Fitting a nanobody to L-2-amino-thiazoline-4-carboxylic acid hydrolase

This site on L-2-amino-thiazoline-4-carboxylic acid hydrolase mixed alanines, valines and a phenylalanine with several acidic residues. A binder therefore had to cover nonpolar surface while leaving nearby carboxylates either water or a polar partner. Nothing here was measured: the structures were computed, and every binding outcome was inferred from them.

Target sequence: MTDPAVRAENLSQELDFAFRNRADLYRLFLDELTAELGAERAEAIMIRTIEQRGREVAAAAFADFGPNDAPAIGEAFLAVSPDGGRMYPTDVERSEHRIAFKVKRCPLKDAWVEAGVGEEKLATLCRIAGAFDRGLFEATGVRFDNVTWTPGHGSGCCHIALTNRDAA

Starting nanobody: QVQLVESGGGVVQPGRSLRLSCAASGFTYRNYMEGWYRQAPGKQRELVAYIISGSGIIRYADSVKGRFTISRDNSKNTMYLQMNSLKPEDTAVYYCARKVFTPEGIRYWGQGTQVTVSS

Structure prediction before any mutation:
């Protein structure tokens, strides 16, 4: 029987590889769809696909929340973050009617940068990945704002804000 | 094996109080939502109140705000619903539930306890 600490480290590495593999699949699918259908249609298809996945998670895990539960929704989102949040280091601002996340590092973006993806394509991939959050949070009825990475944005990643529907 | 057991239901007159308890056992996850739900005859099950582990965020349905108070005793792994100023429309089977925060949204239910408010 493997030492629990050794097993945990092995699983952590496997999680890192799984995220890298997911990032590679995003990039390869975007390439193939672009070659077949052109860049505009390729991005639209991938955004629609990823947004639908967000809606599935909302229905499965977030259905009890309503449009004025933004702080609770944000806490639930942080709680589902992989490996206790290790994969997506995030600064959190909390208030009575609002919760905001500044994602400092994204494993998908890191993998794309490592693969040599140019800045315009990187921004496209980040918009596609960000569609998950839109699908998830808009299904709850809160006001959702997201700024994904773009050229000139620096080393950071997404800035997400959830605000109660009825807040002023 | 995970288990949620409600207690404290009964028959009371309008304006009176009841306290429901939900004892949890067998759970190992620390990130969860606990809630009270109710279902009146012929109606859909509805959320009454919830509490988020860790953060302690609490929310109430509009129909019970100011009258009901959710709380928990972590040492006993027990959640409570203090129901004051009961009305006939509060008559329902009350269920506790715990939802583990995963993308699958696995939820566990108790067996339910009847609350009847009648004059």
């Amino acid at each position: 029987m493997t030492d629990p600490a050794v097993r945990a480290e092995n699983l952590s590495q496997e999680l890192d590889f799984a995220f890298r593999n997911r990032a590679d699949l995003y990039r390869l699918f975007l390439d193939e769809l672009t070659a077949e259908l052109g860049a505009e249609r390729a991005e639209a298809i991938m955004i629609r696909t990823i947004e639908q996945r967000g809606r599935e998670v909302a229905a499965a895990a977030f259905a009890d929340f309503g449009p004025n539960d933004a702080p609770a929704i944000g806490e639930a989102f942080l709680a589902v973050s992989p490996d206790g949040g290790r994969m997506y280091p995030t600064d959190v601002e909390r208030s009575e009617h609002r919760i905001a996340f500044k994602v400092k590092r994204c494993p998908l973006k890191d993998a794309w940068v490592e693969a040599g993806v140019g800045e315009e394509k990187l921004a496209t991939l980040c918009r596609i990945a960000g569609a998950f959050d839109r699908g998830l949070f808009e299904a709850t009825g809160v006001r959702f704002d997201n700024v994904t990475w773009t050229p000139g944005h620096g080393s950071g990643c997404c800035h997400i804000a959830l605000t109660n529907r009825d807040a002023a | 094996q995970v288990q949620l057991v409600e207690s404290g239901g009964g028959v009371v007159q309008p304006g009176r109080s009841l306290r429901l308890s939900c004892a949890a056992s067998g759970f190992t996850y620390r990130n969860y939502m606990e809630g009270w739900y109710r279902q009146a005859p012929g109606k859909q099950r509805e959320l009454v109140a919830y509490i988020i582990s860790g953060s302690g965020i609490i929310r109430y349905a509009d129909s019970v705000k100011g009258r009901f108070t959710i709380s928990r005793d972590n040492s006993k792994n027990t959640m409570y619903l203090q129901m004051n100023s009961l009305k006939p429309e509060d008559t329902a089977v009350y269920y506790c539930a715990r939802k583990v925060f995963t993308p699958e949204g696995i939820r566990y239910w108790g067996q339910g306890t009847q609350v009847t408010v009648s004059s």

Numbering runs sequentially along each chain, without an antibody scheme. All mutations were in the nanobody, and each design was built from and compared with the best so far, called the template.

1. Asparagine 31 to tryptophan and methionine 33 to isoleucine changed CDR1, alongside tyrosine 50 to isoleucine in CDR2. On the target, Asn31 had touched Ala79, Met33 had covered Asp64 and Phe65, and Tyr50 had met Phe65 and Ala72 while hydrogen-bonding to Asp69. Predicted binding was greatly reduced. No reliable complex emerged, possibly because two partners of Phe65 changed together.

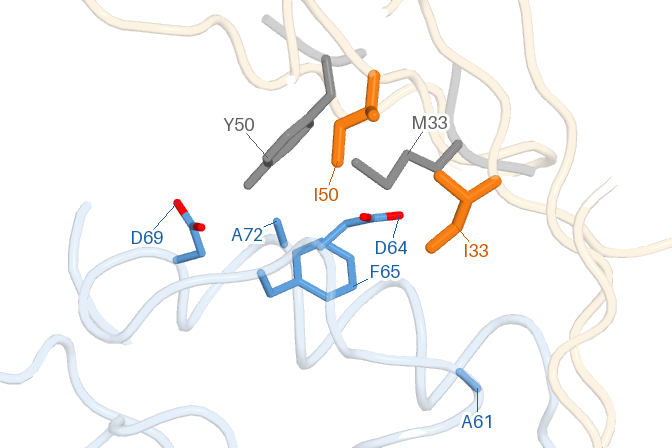
Tyrosine 50 and methionine 33 to isoleucine, with old side chains gray, new ones orange, and target residues including Asp64 and Phe65 blue. The close-ups each come from a single predicted structure, whose polar contacts are dashed; the text follows the consensus of the predictions, so the two can differ.

2. Tyrosine 50 to asparagine came with lysine 99 to asparagine in CDR3. The lysine had formed a salt bridge with target Asp64 and a hydrogen bond to the Ala61 backbone. This design ranked lower. Its placement was uncertain, but short, neutral asparagine probably replaced neither the ring nor the charge.

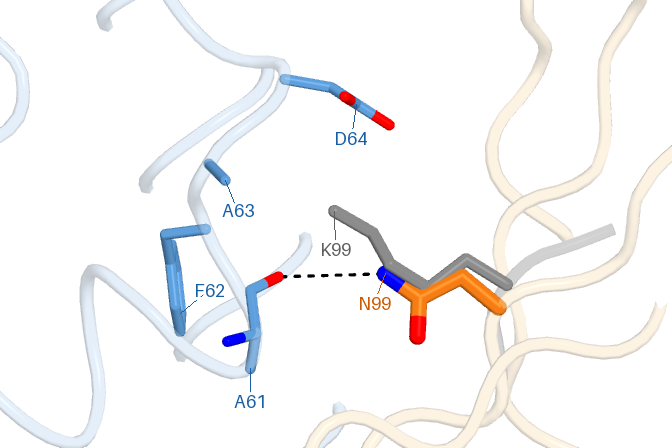
Lysine 99 to asparagine, near target Ala61 and Asp64.

3. Asparagine 31 to valine and tyrosine 50 to glutamine altered the partners of target Ala79 and the Phe65 patch, respectively. Predicted binding was reduced. The nanobody shifted, leaving Val31 without a steady contact and Gln50 grazing target Asp64 and Phe65. Binder Tyr32 gained contacts while Ile57 lost its own, suggesting that the Tyr50 ring had helped set the orientation.

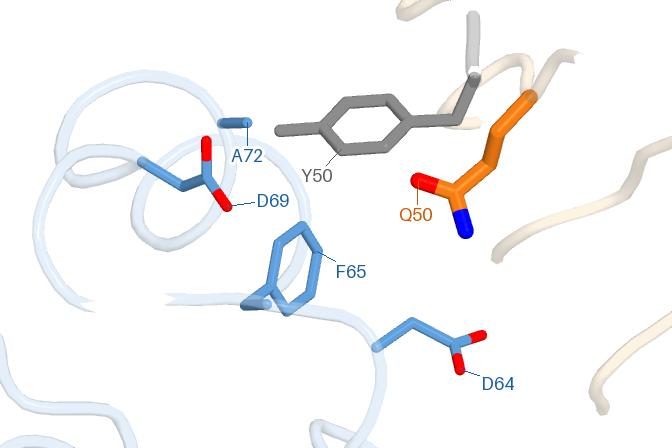
Tyrosine 50 to glutamine, with target Asp64, Phe65, Asp69 and Ala72.

4. This design combined serine 55 to arginine and isoleucine 57 to aspartate in CDR2 with proline 103 to histidine in CDR3. The serine had contacted target Glu75, the isoleucine had rested on Pro71 and Ala72, and the proline had skimmed Val57, Ala60, Ala61 and Val80. It ranked far lower, with no dependable binding geometry. Aspartate plausibly clashed chemically with a nonpolar patch flanked by acids.

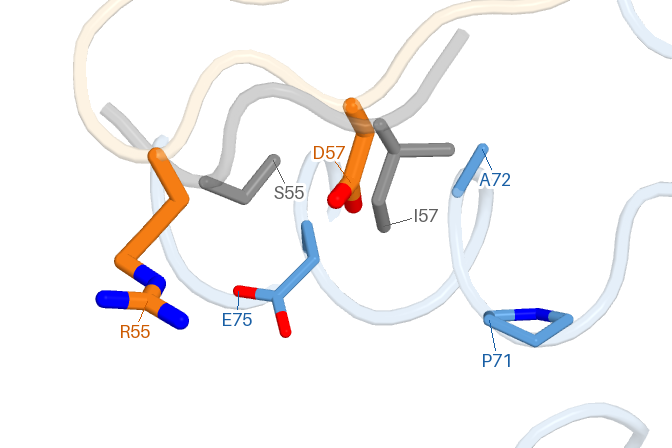
Isoleucine 57 to aspartate and serine 55 to arginine, beside target Pro71, Ala72 and Glu75.

5. Isoleucine 57 to tyrosine accompanied phenylalanine 101 to glutamate, replacing a CDR3 ring that had lain against target Phe65, Ala76 and Ala79. A large reduction in predicted binding followed. The interface was unresolved, though burying a carboxylate among those nonpolar residues would likely be costly.

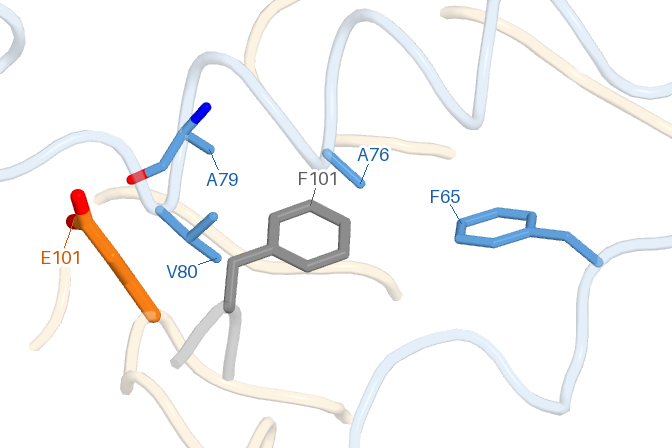
Phenylalanine 101 to glutamate, overlaid on the template's pose near target Phe65, Ala76 and Ala79.

6. Methionine 33 to tyrosine and phenylalanine 101 to tyrosine changed two neighbours of target Phe65, while proline 103 to valine changed a glancing contact. The design ranked much lower and could not be placed reliably. Unpaired hydroxyls, or a CDR3 loosened by losing proline, may have been responsible.

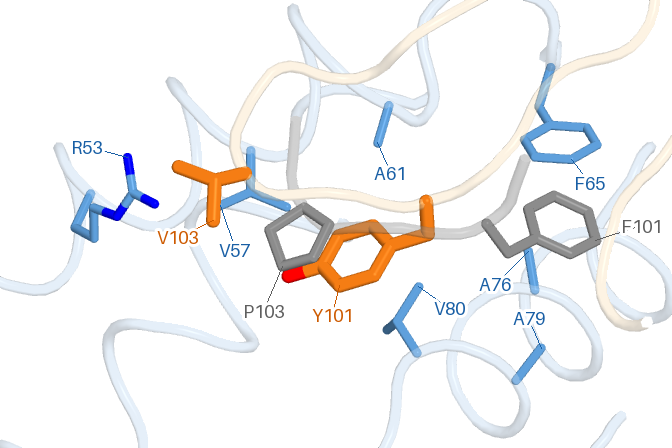
Phenylalanine 101 to tyrosine and proline 103 to valine, overlaid on the template's pose near target Val57, Phe65 and Val80.

7. Methionine 33 to phenylalanine and phenylalanine 101 to leucine replaced the same two neighbours of target Phe65. Predicted binding improved, and this became the template. Phe33 covered target Asp64 and Phe65, while Leu101 kept Ala76 and Ala79 but left Phe65. Binder Ile57, Lys99 and Pro103 gained packing against target Glu75, Ala61 and Val80, respectively. Redistributing the bulk perhaps allowed closer seating, although neither mutation was tested alone.

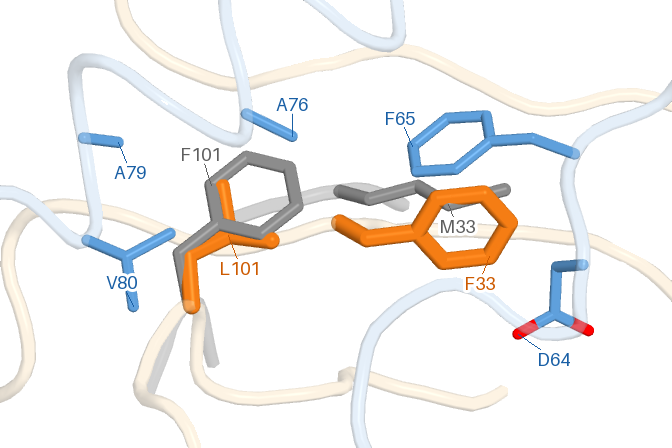
Phenylalanine 101 to leucine and methionine 33 to phenylalanine, with target Asp64, Phe65, Ala76 and Ala79.

8. Next came tyrosine 50 to alanine, leucine 101 to tryptophan and proline 103 to valine. On the target, the tyrosine had touched Phe65, Asp69 and Ala72, the leucine Ala76 and Ala79, and the proline Val57 and Val80. The result ranked far below the template. No convincing complex formed; alanine may have left a gap while tryptophan crowded the helix.

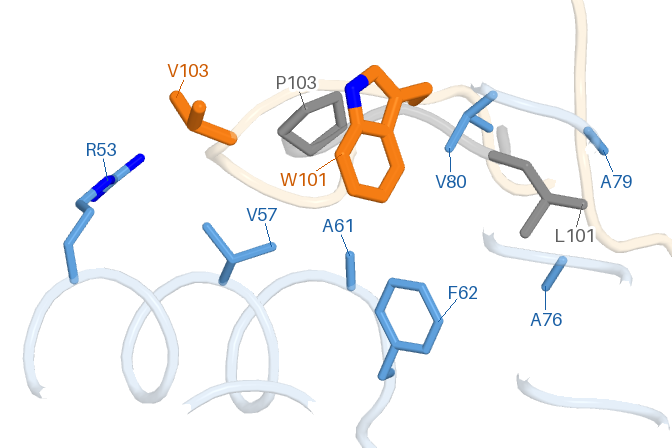
Leucine 101 to tryptophan and proline 103 to valine, near target Val57, Ala76, Ala79 and Val80.

9. The mutations were glycine 54 to threonine and isoleucine 57 to leucine in CDR2, plus lysine 99 to arginine and isoleucine 106 to lysine in CDR3. Gly54 and Ile106 had lacked steady contacts; Ile57 had touched target Pro71, Ala72 and Glu75, and Lys99 had held Ala61 and Asp64. The design ranked higher and became the template. Thr54 reached target Ala79, whose backbone gained a hydrogen bond with binder Asn31. Leu57 kept the same partners, Arg99 kept the salt bridge but moved its hydrogen bond to target Ala60, and Lys106 stayed free. The added contacts around Ala79 offered the likeliest explanation.

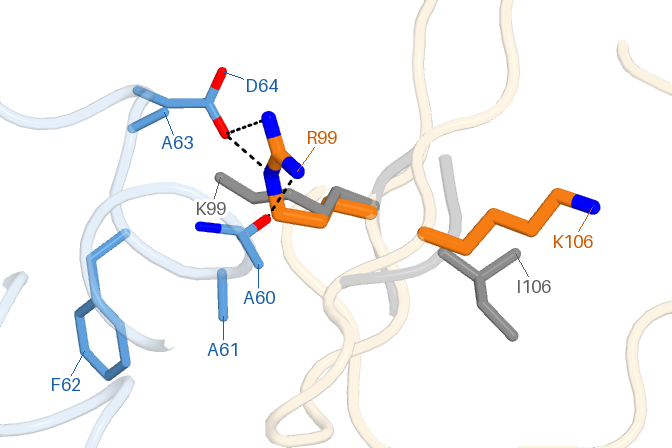
Lysine 99 to arginine and isoleucine 106 to lysine, with target Ala60 through Asp64.

10. Arginine 30 to serine in CDR1 and valine 100 to isoleucine in CDR3, neither at a steady contact, joined arginine 99 to lysine, facing target Ala60, Ala61 and Asp64. Predicted binding improved, and all three were carried forward. Lys99 bonded to the target's Ala61 backbone again and retained the salt bridge. Ser30 and Ile100 made no lasting contact, and binder Ile52 lost target Phe65, so the contacts did not explain the gain.

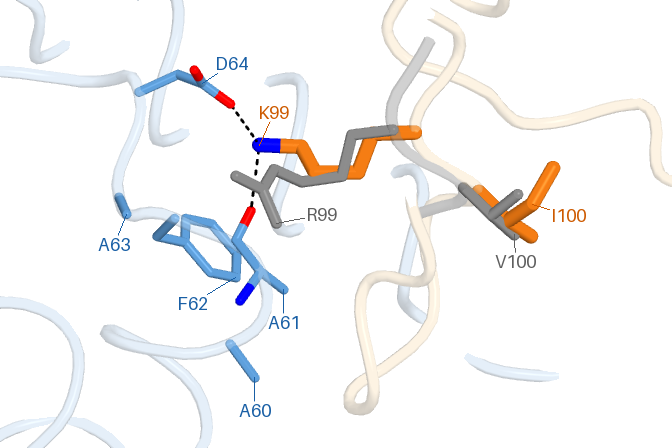
Arginine 99 to lysine and valine 100 to isoleucine, with target Ala60 through Asp64.

11. Phenylalanine 33 to arginine was combined with serine 55 to aspartate, arginine 59 to lysine and arginine 107 to proline. Phe33 had covered target Asp64 and Phe65, Ser55 had met Glu75, CDR2's Arg59 had brushed Pro71, and CDR3's Arg107 had formed a salt bridge with Asp64. Predicted binding was sharply reduced, and no trustworthy arrangement emerged. Losing a ring and a salt bridge while putting an acid beside Glu75 could all have contributed.

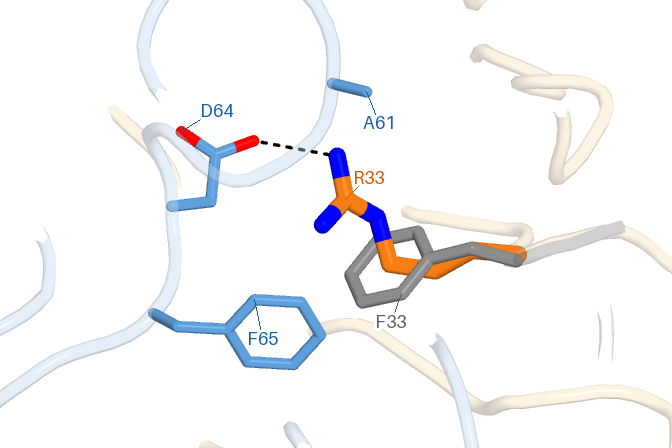
Phenylalanine 33 to arginine, beside target Ala61, Asp64 and Phe65.

12. This design carried asparagine 31 to valine, phenylalanine 33 to arginine, serine 55 to asparagine and glycine 105 to isoleucine. On the target, the old residues had respectively hydrogen-bonded to Ala79, covered Asp64 and Phe65, met Glu75, and grazed Ala60 and Ala61. It ranked far lower, without a well-defined interface. Arg33 may have been a poor substitute for the ring despite the nearby acid, but it was never tried alone.

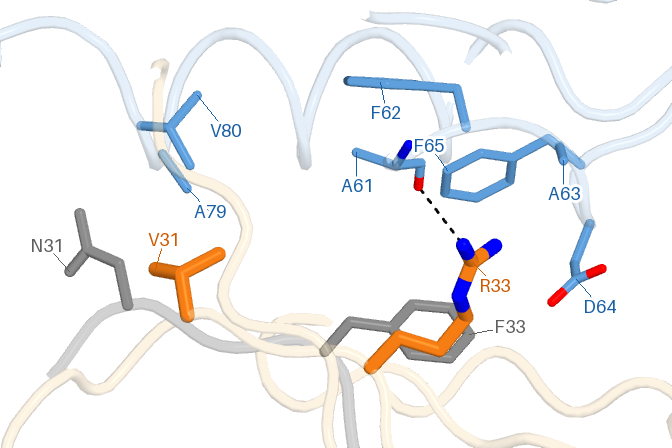
Phenylalanine 33 to arginine and asparagine 31 to valine, near target Asp64, Phe65 and Ala79.

13. Phenylalanine 33 to leucine and tyrosine 50 to leucine replaced the rings against target Phe65, while glycine 105 to leucine enlarged a CDR3 residue near target Ala60 and Ala61. Predicted binding was greatly reduced. Leu33 and Leu50 still touched Phe65, Leu105 met both alanines, and binder Arg59 gained a salt bridge with target Asp69. However, binder Thr54, Lys99 and Pro103 lost packing against target Ala79, Ala61 and Val57. Smaller side chains at the centre and added bulk in CDR3 perhaps disturbed the fit.

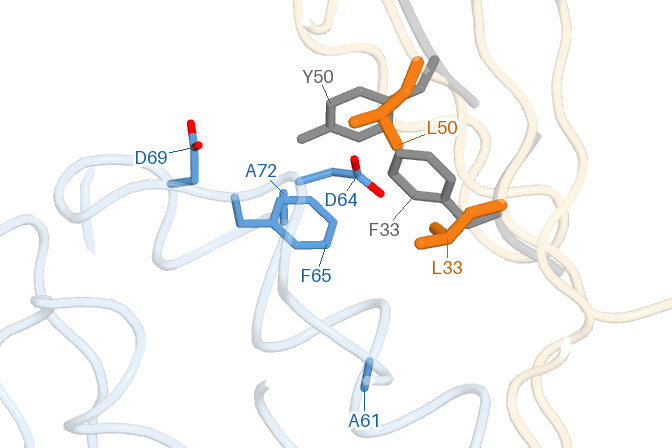
Tyrosine 50 and phenylalanine 33 to leucine, with target Asp64, Phe65 and Ala72.

14. Isoleucine 52 to tryptophan in CDR2 came with glutamate 104 to glutamine and arginine 107 to lysine in CDR3. The isoleucine had lain against target Ala72 and Glu75, the glutamate had skimmed Ala60, and the arginine had paired with Asp64. The design ranked much lower. Its placement was uncertain, but the other changes were conservative, making tryptophan's bulk a reasonable suspect.

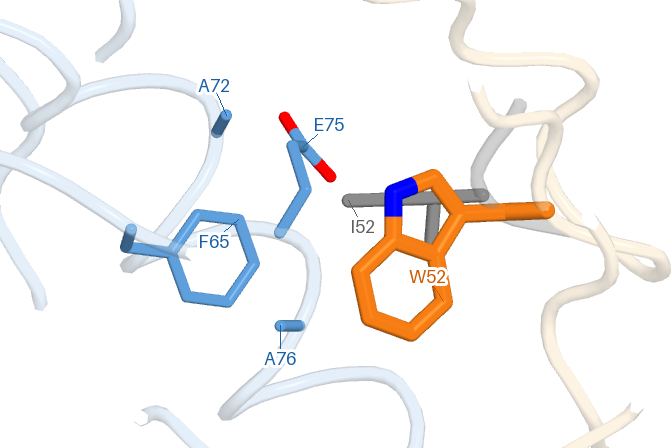
Isoleucine 52 to tryptophan, near target Phe65, Ala72, Glu75 and Ala76.

15. CDR2 received threonine 54 to serine, serine 55 to lysine, leucine 57 to isoleucine and arginine 59 to isoleucine. Together, the old residues had lined target Pro71, Ala72, Glu75 and Ala79. Predicted binding was strongly reduced, with no reliable complex to inspect. Ile57 had been tolerated in earlier templates, so the cause more likely lay among the other three mutations.

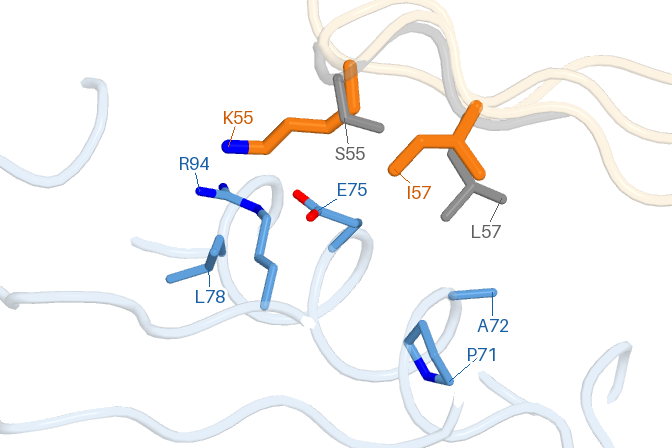
Leucine 57 to isoleucine and serine 55 to lysine, overlaid on the template's pose near target Pro71, Ala72 and Glu75.

Design 10 was the best overall and ranked far higher than the starting nanobody. It differed by Ser30, Phe33, Thr54, Leu57, Ile100, Leu101 and Lys106, with position 99 restored to lysine.

Final sequence: QVQLVESGGGVVQPGRSLRLSCAASGFTYSNYFEGWYRQAPGKQRELVAYIISTSGLIRYADSVKGRFTISRDNSKNTMYLQMNSLKPEDTAVYYCARKILTPEGKRYWGQGTQVTVSS

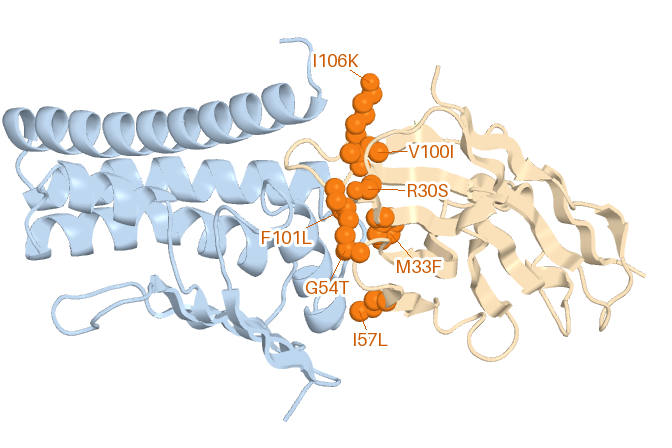
The final complex, with the target pale blue, the nanobody pale orange and side chains differing from the start as orange spheres.

The predictions favored aromatic rings at binder positions 33 and 50, specifically phenylalanine and tyrosine, against target Phe65. Beside them, binder Lys99 and Arg107 supplied positive charges to target Asp64, and framework Tyr37 added a hydrogen bond. The target's helices suited modest, largely nonpolar side chains, namely binder Ile52, Thr54, Leu57, Leu101 and Pro103, with small Ser55 beside target Glu75 and Asn31 bonding to the target's Ala79 backbone.

The predictions disfavored designs that removed Tyr50, Pro103 or either charge facing target Asp64, put arginine at binder position 33 or charges at 55, 57 or 101, or introduced tryptophan at 52 or 101. Because every design changed several residues, these preferences remained inferences from combinations.